Shaping a nanobody against YjbR

The surface this nanobody covers on the YjbR protein from Actinomycetes is a set of strands and neighboring loops, carrying a mix of charged, polar and hydrophobic side chains. Every structure here is computed rather than measured, as is every verdict on whether a substitution helps binding, hurts it or leaves it alone.

Target sequence: MAVIEDVRALGTGLERSYQVYVRGRLRFRVGQIVYVGFSLDETVMGFAFPKEERAALVASEPHKFQLPSASELRFNWVHAELAALDPAEARELVVDAWRMVVPKKLSRAYDLAHPHGPG

Starting nanobody: EVQLVESGGGVVQPGGSLRLSCAASGFTFSNYDMYWYRQAAGIERELIATISKGGVTKYVDSVKGRFTISRDNSENTMYLQMNSLRAEDTGLYYCARYNGIFSDDAYWGQGTLVTVSS

Structure prediction before any mutation:
Amino acid sequence: MAVIEDVRALGTGLERSYQVYVRGRLRFRVGQIVYVGFSLDETVMGFAFPKEERAALVASEPHKFQLPSASELRFNWVHAELAALDPAEARELVVDAWRMVVPKKLSRAYDLAHPHGPG
Amino acid sequence: EVQLVESGGGVVQPGGSLRLSCAASGFTFSNYDMYWYRQAAGIERELIATISKGGVTKYVDSVKGRFTISRDNSENTMYLQMNSLRAEDTGLYYCARYNGIFSDDAYWGQGTLVTVSS
Repeated sequence: MAVIEDVRALGTGLERSYQVYVRGRLRFRVGQIVYVGFSLDETVMGFAFPKEERAALVASEPHKFQLPSASELRFNWVHAELAALDPAEARELVVDAWRMVVPKKLSRAYDLAHPHGPG
Repeated sequence: EVQLVESGGGVVQPGGSLRLSCAASGFTFSNYDMYWYRQAAGIERELIATISKGGVTKYVDSVKGRFTISRDNSENTMYLQMNSLRAEDTGLYYCARYNGIFSDDAYWGQGTLVTVSS
């Protein structure tokens, strides 16, 4: 089962990515774009994910994934319970979210440098 | 309609105690993290304490050990127990609820005034 410490280092390790706390909640950003965020108690990870695909994701594994709040439904986000994920799975979700907010050139450079994934 | 109503403010001597309440309506209270802020005259609103939907609490250093945040989901109410009050605790106290993990938008109460004076 995953905890925030399994993904925290990616928030600064991915190219152009940095971390910030906003009102007690950790966020990973590229520029002004938030692509990962955490609940106040850090048990839920919100991450960028295509909104057209998220209903299917939630339906396939409802113990892992949940729709975001009503006010967030218009954005490309979905939530995961960290404790329901393996650490490797959680890291892949973070990298996939990052891929959505960087140019394809950076995403491809990452893939070439990490042929077996983020670890 | 989402509403937050603070109460319990008043005038108190240094070293005294007050208990603030935040009555919530218009949403499923137990699903939301809740926040206490305060604002002294001429200063930005300051986060002082938080309580997650699961009951995990956090405090800023200036209030640790003196203030206790709590919630009663059956009454849709959050509380702030303030002990050992100091003059610098004087201000308008607000509760807040944010709209989601990624949102900076919040619903605010009207505030309740706390005055700590000799």

Numbering runs sequentially along each chain, not by an antibody scheme. Each mutant is made from the incumbent, the best nanobody so far, and compared with it.

Problem: In the binder's CDR3 loop, D104 forms salt bridges with target R23 and R27. What does D to W at position 104 do?

Solution: Predicted binding is much weaker, and the mutant cannot be placed reliably on the target. The bulky indole probably fits poorly among the arginines.

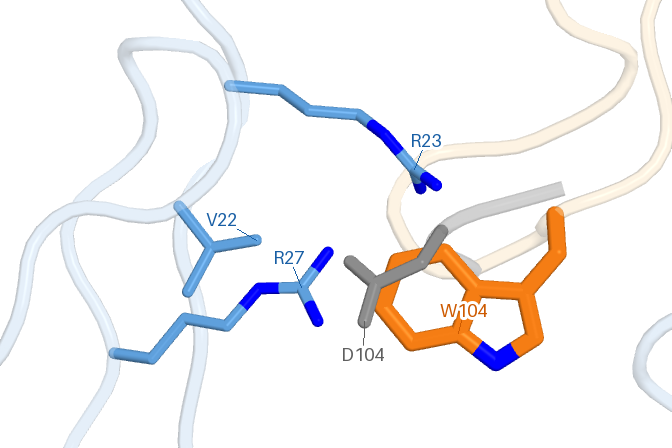
D to W at position 104, with the old side chain gray, the new one orange, and target V22, R23 and R27 blue. These views use one predicted model apiece and draw its polar contacts as dashes; the text follows the consensus of the predictions, so the two can differ.

Problem: In CDR3, Y98 rests against target R23 and hydrogen bonds to it, while the N99 backbone bonds to target S69 and S71. What follows from Y to Q at position 98 with N to T at position 99?

Solution: Computed binding goes down sharply, leaving no dependable model of the complex. Losing the aromatic ring may matter, but either substitution could be responsible.

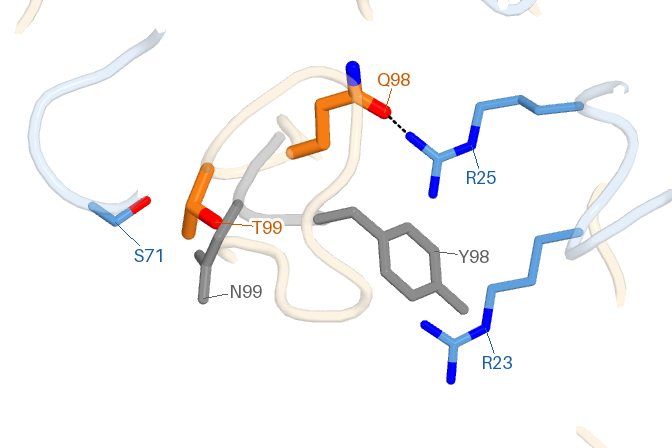
Y to Q at position 98 and N to T at position 99, with target R23, R25 and S71.

Problem: The backbone of CDR3 residue S103 hydrogen bonds to target R25 and R27. How does S to P at position 103 fare?

Solution: It is predicted to diminish binding, and the binder's placement becomes uncertain. Proline lacks an amide hydrogen and restricts the backbone, which may disrupt that pairing.

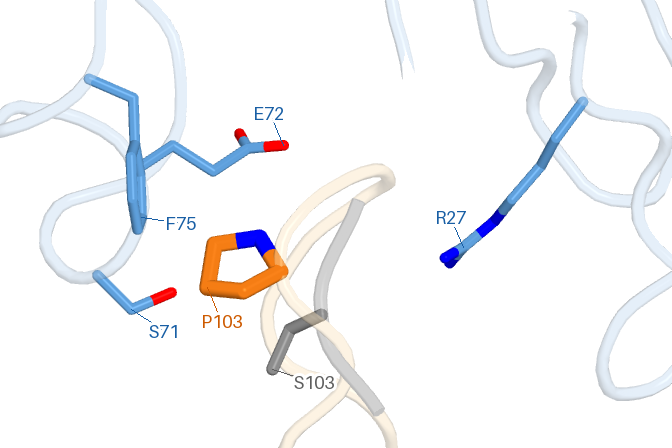
S to P at position 103, with target R27, S71, E72 and F75.

Problem: In CDR3, I101 contacts target G37, F38, S39, V44 and H79, and F102 lies against target V34, V36, G37, G46, E72 and W77. Both also make backbone hydrogen bonds. What about I to S at position 101 with F to V at position 102?

Solution: Predicted binding is weaker, with no clear bound arrangement. The smaller side chains probably leave hydrophobic surface unfilled, though their effects cannot be separated.

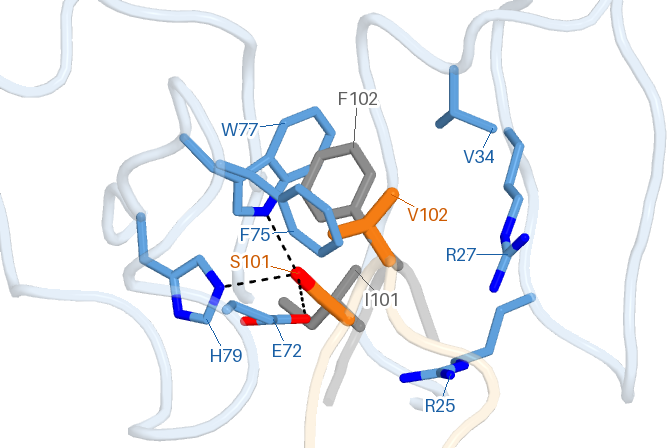
I to S at position 101 and F to V at position 102, with target V34, E72, W77 and H79.

Problem: CDR3 residues N99 and G100 bond through their backbones, the first to target S69 and S71, the second to target R25. What comes of N to K at position 99 with G to D at position 100?

Solution: Computed binding goes up, and this mutant becomes the incumbent. K99 keeps the bond to target S69 and leans on E72. D100 keeps its backbone bond and adds hydrogen bonds to target S69, W77 and H79, while binder I101 and F102 lose their backbone bonds to target E72. The new polar network plausibly helps, but neither substitution can be credited alone.

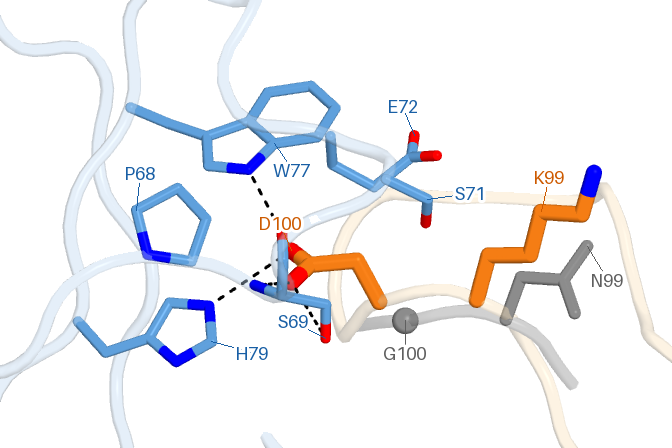
N to K at position 99 and G to D at position 100, with target S69, E72, W77 and H79.

Problem: D33 in CDR1 touches target L40 and bonds to its backbone, while binder D100 bonds to target R25, S69, W77 and H79. What happens with D to S at position 33 and D to G at position 100?

Solution: The pair is predicted to diminish binding greatly, and no trustworthy complex emerges. Lost hydrogen bonds at either site could explain it.

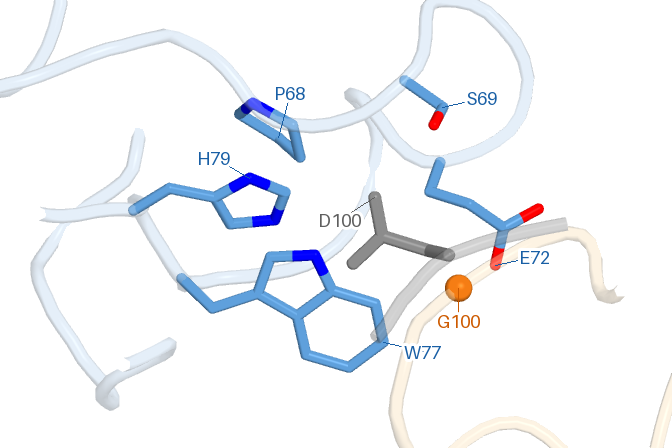
D to G at position 100, overlaid on the earlier design's pose, with target S69, E72, W77 and H79.

Problem: Binder K99 lies against target E72, and its backbone bonds to target S69. What is the effect of K to E at position 99?

Solution: Computed binding goes down. E99 only grazes target S71, and binder D100 now sits near the like charge of target E72. Binder D33 and Y37 lose hydrogen bonds, although binder K58 gains a salt bridge to target E42. Extra negative charge near E72 is a likely cause.

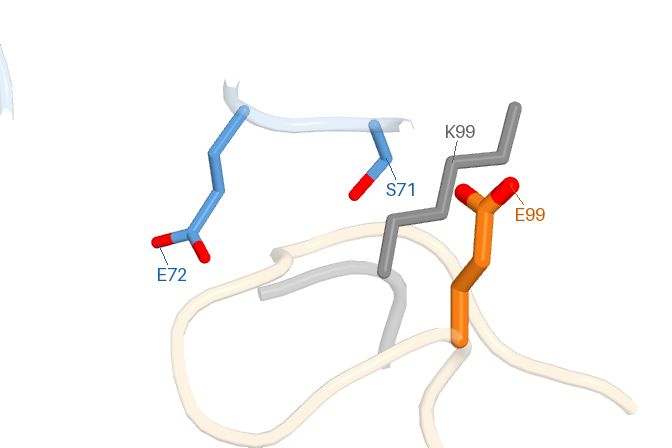
K to E at position 99, with target S71 and E72.

Problem: K58 in CDR2 lightly brushes target G24 and L40. What does K to N at position 58 bring?

Solution: Predicted binding is stronger, so N58 joins K99 and D100 in the incumbent. It makes no lasting contact with the target, and the contacts do not explain the gain.

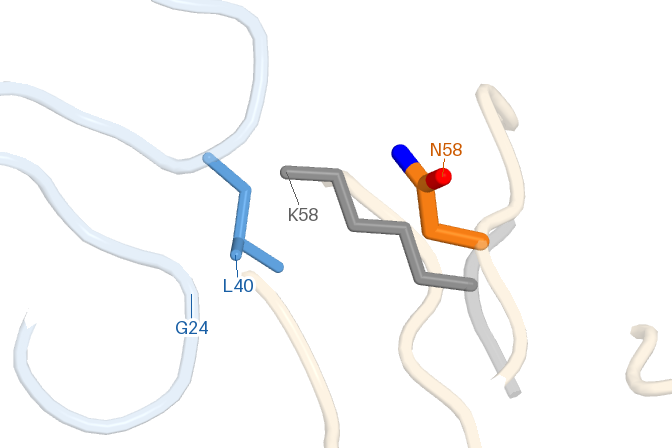
K to N at position 58, with target G24 and L40.

Problem: Binder D104 now forms salt bridges with target R25, R27 and R29. How does D to T at position 104 compare?

Solution: Computed binding goes down steeply. T104 makes just a backbone bond to target R23, and binder Y32 and K99 lose their bonds to target S69. Threonine branches close to the backbone, which may shift the loop.

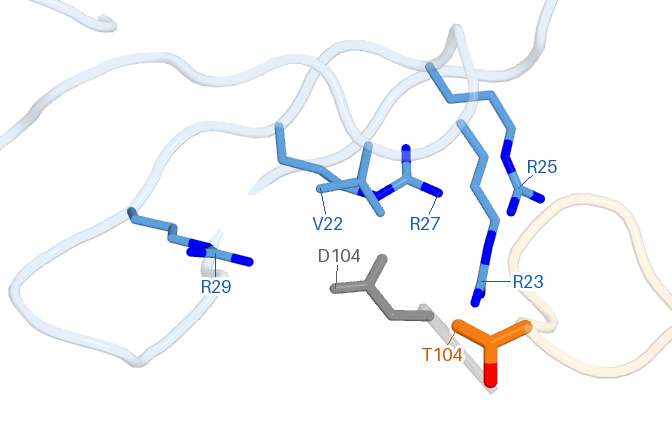
D to T at position 104, with target R23, R25, R27 and R29.

Problem: The binder's Y35, in CDR1, bonds to target R25 and touches L40, while S52 in CDR2 meets target D41. What results from Y to F at position 35 with S to R at position 52?

Solution: Predicted binding is far weaker, and the mutant finds no convincing position. The missing hydroxyl, crowding by the long arginine, or both may be responsible.

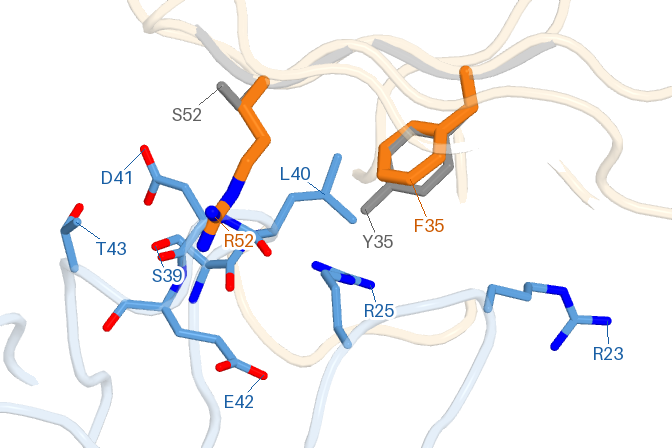
Y to F at position 35 and S to R at position 52, overlaid on the earlier design's pose, with target R25, L40 and D41.

Problem: Binder D33 sits against target L40 and bonds to its backbone. What about D to K at position 33?

Solution: This is predicted to diminish binding severely, with no reliable complex to inspect. Aspartate can accept a hydrogen bond from a backbone amide and the longer lysine cannot, which may account for the loss.

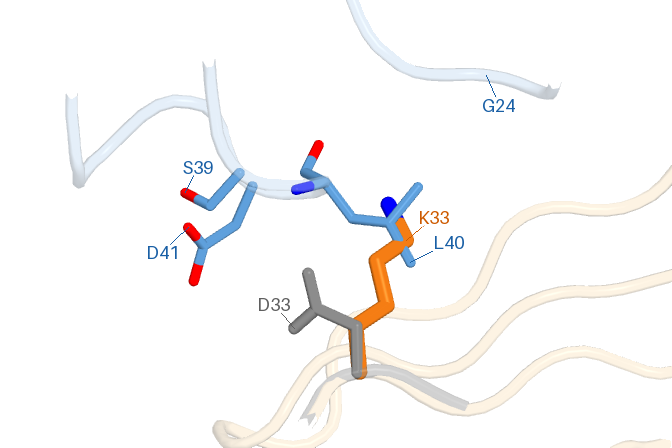
D to K at position 33, overlaid on the earlier design's pose, with target S39, L40 and D41.

Problem: Binder K99 contacts target S69 and E72, and binder D100 nestles among target P68, S69, E72, W77 and H79. How does K to R at position 99 with D to G at position 100 fare?

Solution: Computed binding goes down a long way. Both new residues merely skim the target, and binder Y32 and D33 lose hydrogen bonds. Removing the aspartate's network is a plausible cause, though the arginine may contribute.

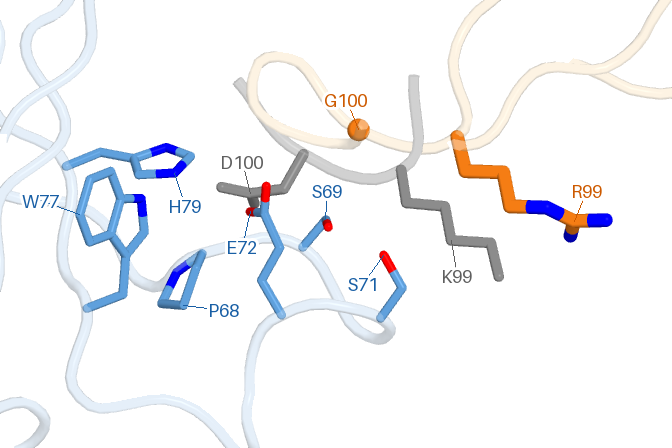
K to R at position 99 and D to G at position 100, with target S69, S71, E72, W77 and H79.

Problem: Binder F102 presses against target V34, Y35, V36, G46, F47 and W77. What does F to M at position 102 do?

Solution: It is predicted to boost binding, and the incumbent takes on M102. Methionine reaches the same residues and adds a backbone bond to target R27. Binder I101 gains contact with target G37 and F38, while binder Y98 loses its bond to target R23. The flexible side chain may let the loop settle more closely.

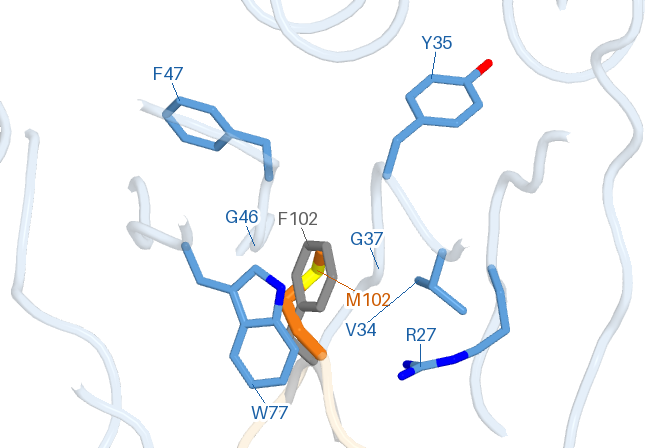
F to M at position 102, with target R27, V34, Y35, F47 and W77.

Problem: Binder D104 still pairs with target R25, R27 and R29. What follows from D to N at position 104?

Solution: Predicted binding is about the same, and the incumbent keeps D104. N104 has only glancing contact with those arginines and target V22 and R23. Since asparagine resembles aspartate but is neutral, shape appears to matter more here than charge.

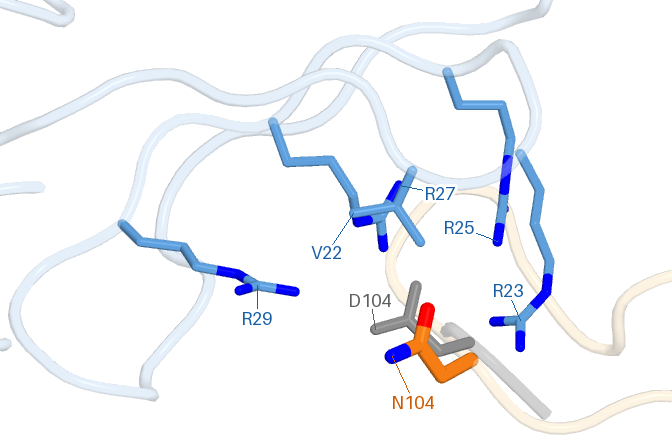
D to N at position 104, with target V22, R23, R25, R27 and R29.

Problem: T50 in CDR2 rests on target L40. What is the effect of T to I at position 50?

Solution: Computed binding goes down. I50 still touches L40 and binder Y98 regains its bond to target R23, but binder Y37, I101 and D104 lose their respective interactions with target R23, G37 and R29. The larger side chain may nudge the binder out of place.

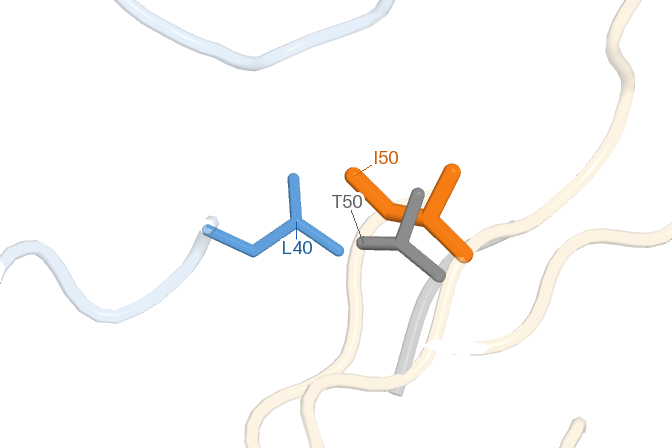
T to I at position 50, with target L40.

Problem: Binder Y98 lies along target R25, and binder D100 bonds to target R25, S69 and H79. What comes of Y to F at position 98 with D to S at position 100?

Solution: Predicted binding is much weaker. F98 contacts target R23 and R25. S100 keeps the backbone bond to target R25 but none to S69 or H79, and binder Y32 and M102 also lose bonds. Serine may be too short for the network, although its effect is not isolated.

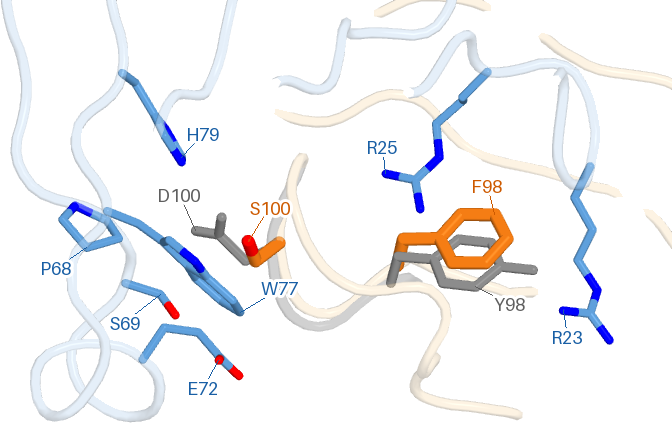
Y to F at position 98 and D to S at position 100, with target R23, R25, S69, E72 and H79.

Problem: Binder I101 fits against target G37, F38, S39, V44 and H79, with backbone bonds to target R25 and R27. How does I to L at position 101 compare?

Solution: Computed binding goes down sharply. L101 loses target V44 and the bond to R25, bonding to E72 instead. Binder Y32 and K99 let go of target S69, and binder D100 approaches the negative charge of target E72. Leucine's different branching seems to rearrange the loop.

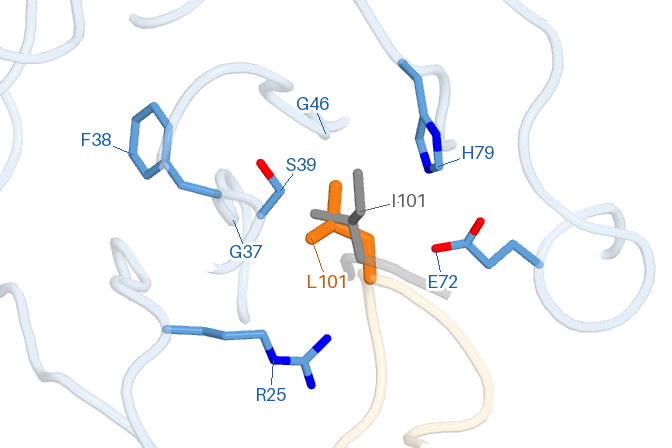
I to L at position 101, with target R25, G37, F38, S39, E72 and H79.

The best design overall carries N58, K99, D100 and M102. Its predicted binding is far stronger than the starting nanobody's, and its interface is modelled with confidence.

Final nanobody: EVQLVESGGGVVQPGGSLRLSCAASGFTFSNYDMYWYRQAAGIERELIATISKGGVTNYVDSVKGRFTISRDNSENTMYLQMNSLRAEDTGLYYCARYKDIMSDDAYWGQGTLVTVSS

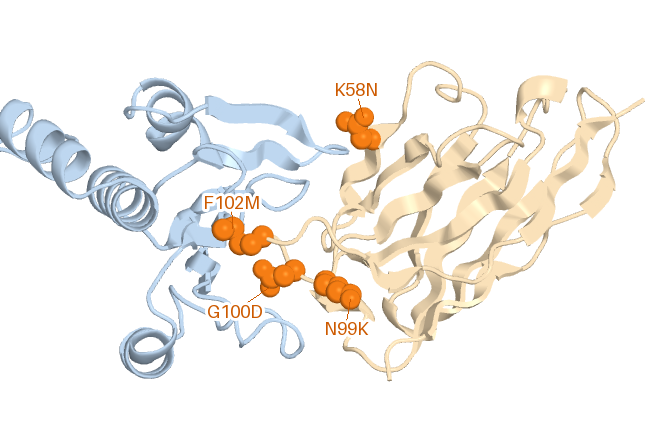
The whole final complex, with the target pale blue, the binder pale orange, and side chains that differ from the start as orange spheres.

The predictions favor an interface carried by binder positions 99 to 104, whose backbone bonds to target R25, R27 and S69. They prefer lysine to glutamate at 99, beside target E72, together with aspartate at 100 to reach target S69 and H79, though position 100 is never changed alone. The hydrophobic strand surface is best matched by isoleucine at 101 and methionine at 102. Position 104 accepts aspartate or asparagine, both compact and polar. Around target L40 and D41, the favored binder residues are D33, Y35, T50 and S52, with N58 nearby.

The predictions argue against lysine at 33, isoleucine at 50, leucine at 101, proline at 103, and tryptophan or threonine at 104. They also disfavor shrinking 101 and 102 together, and every tested combination that gives up Y98 or D100.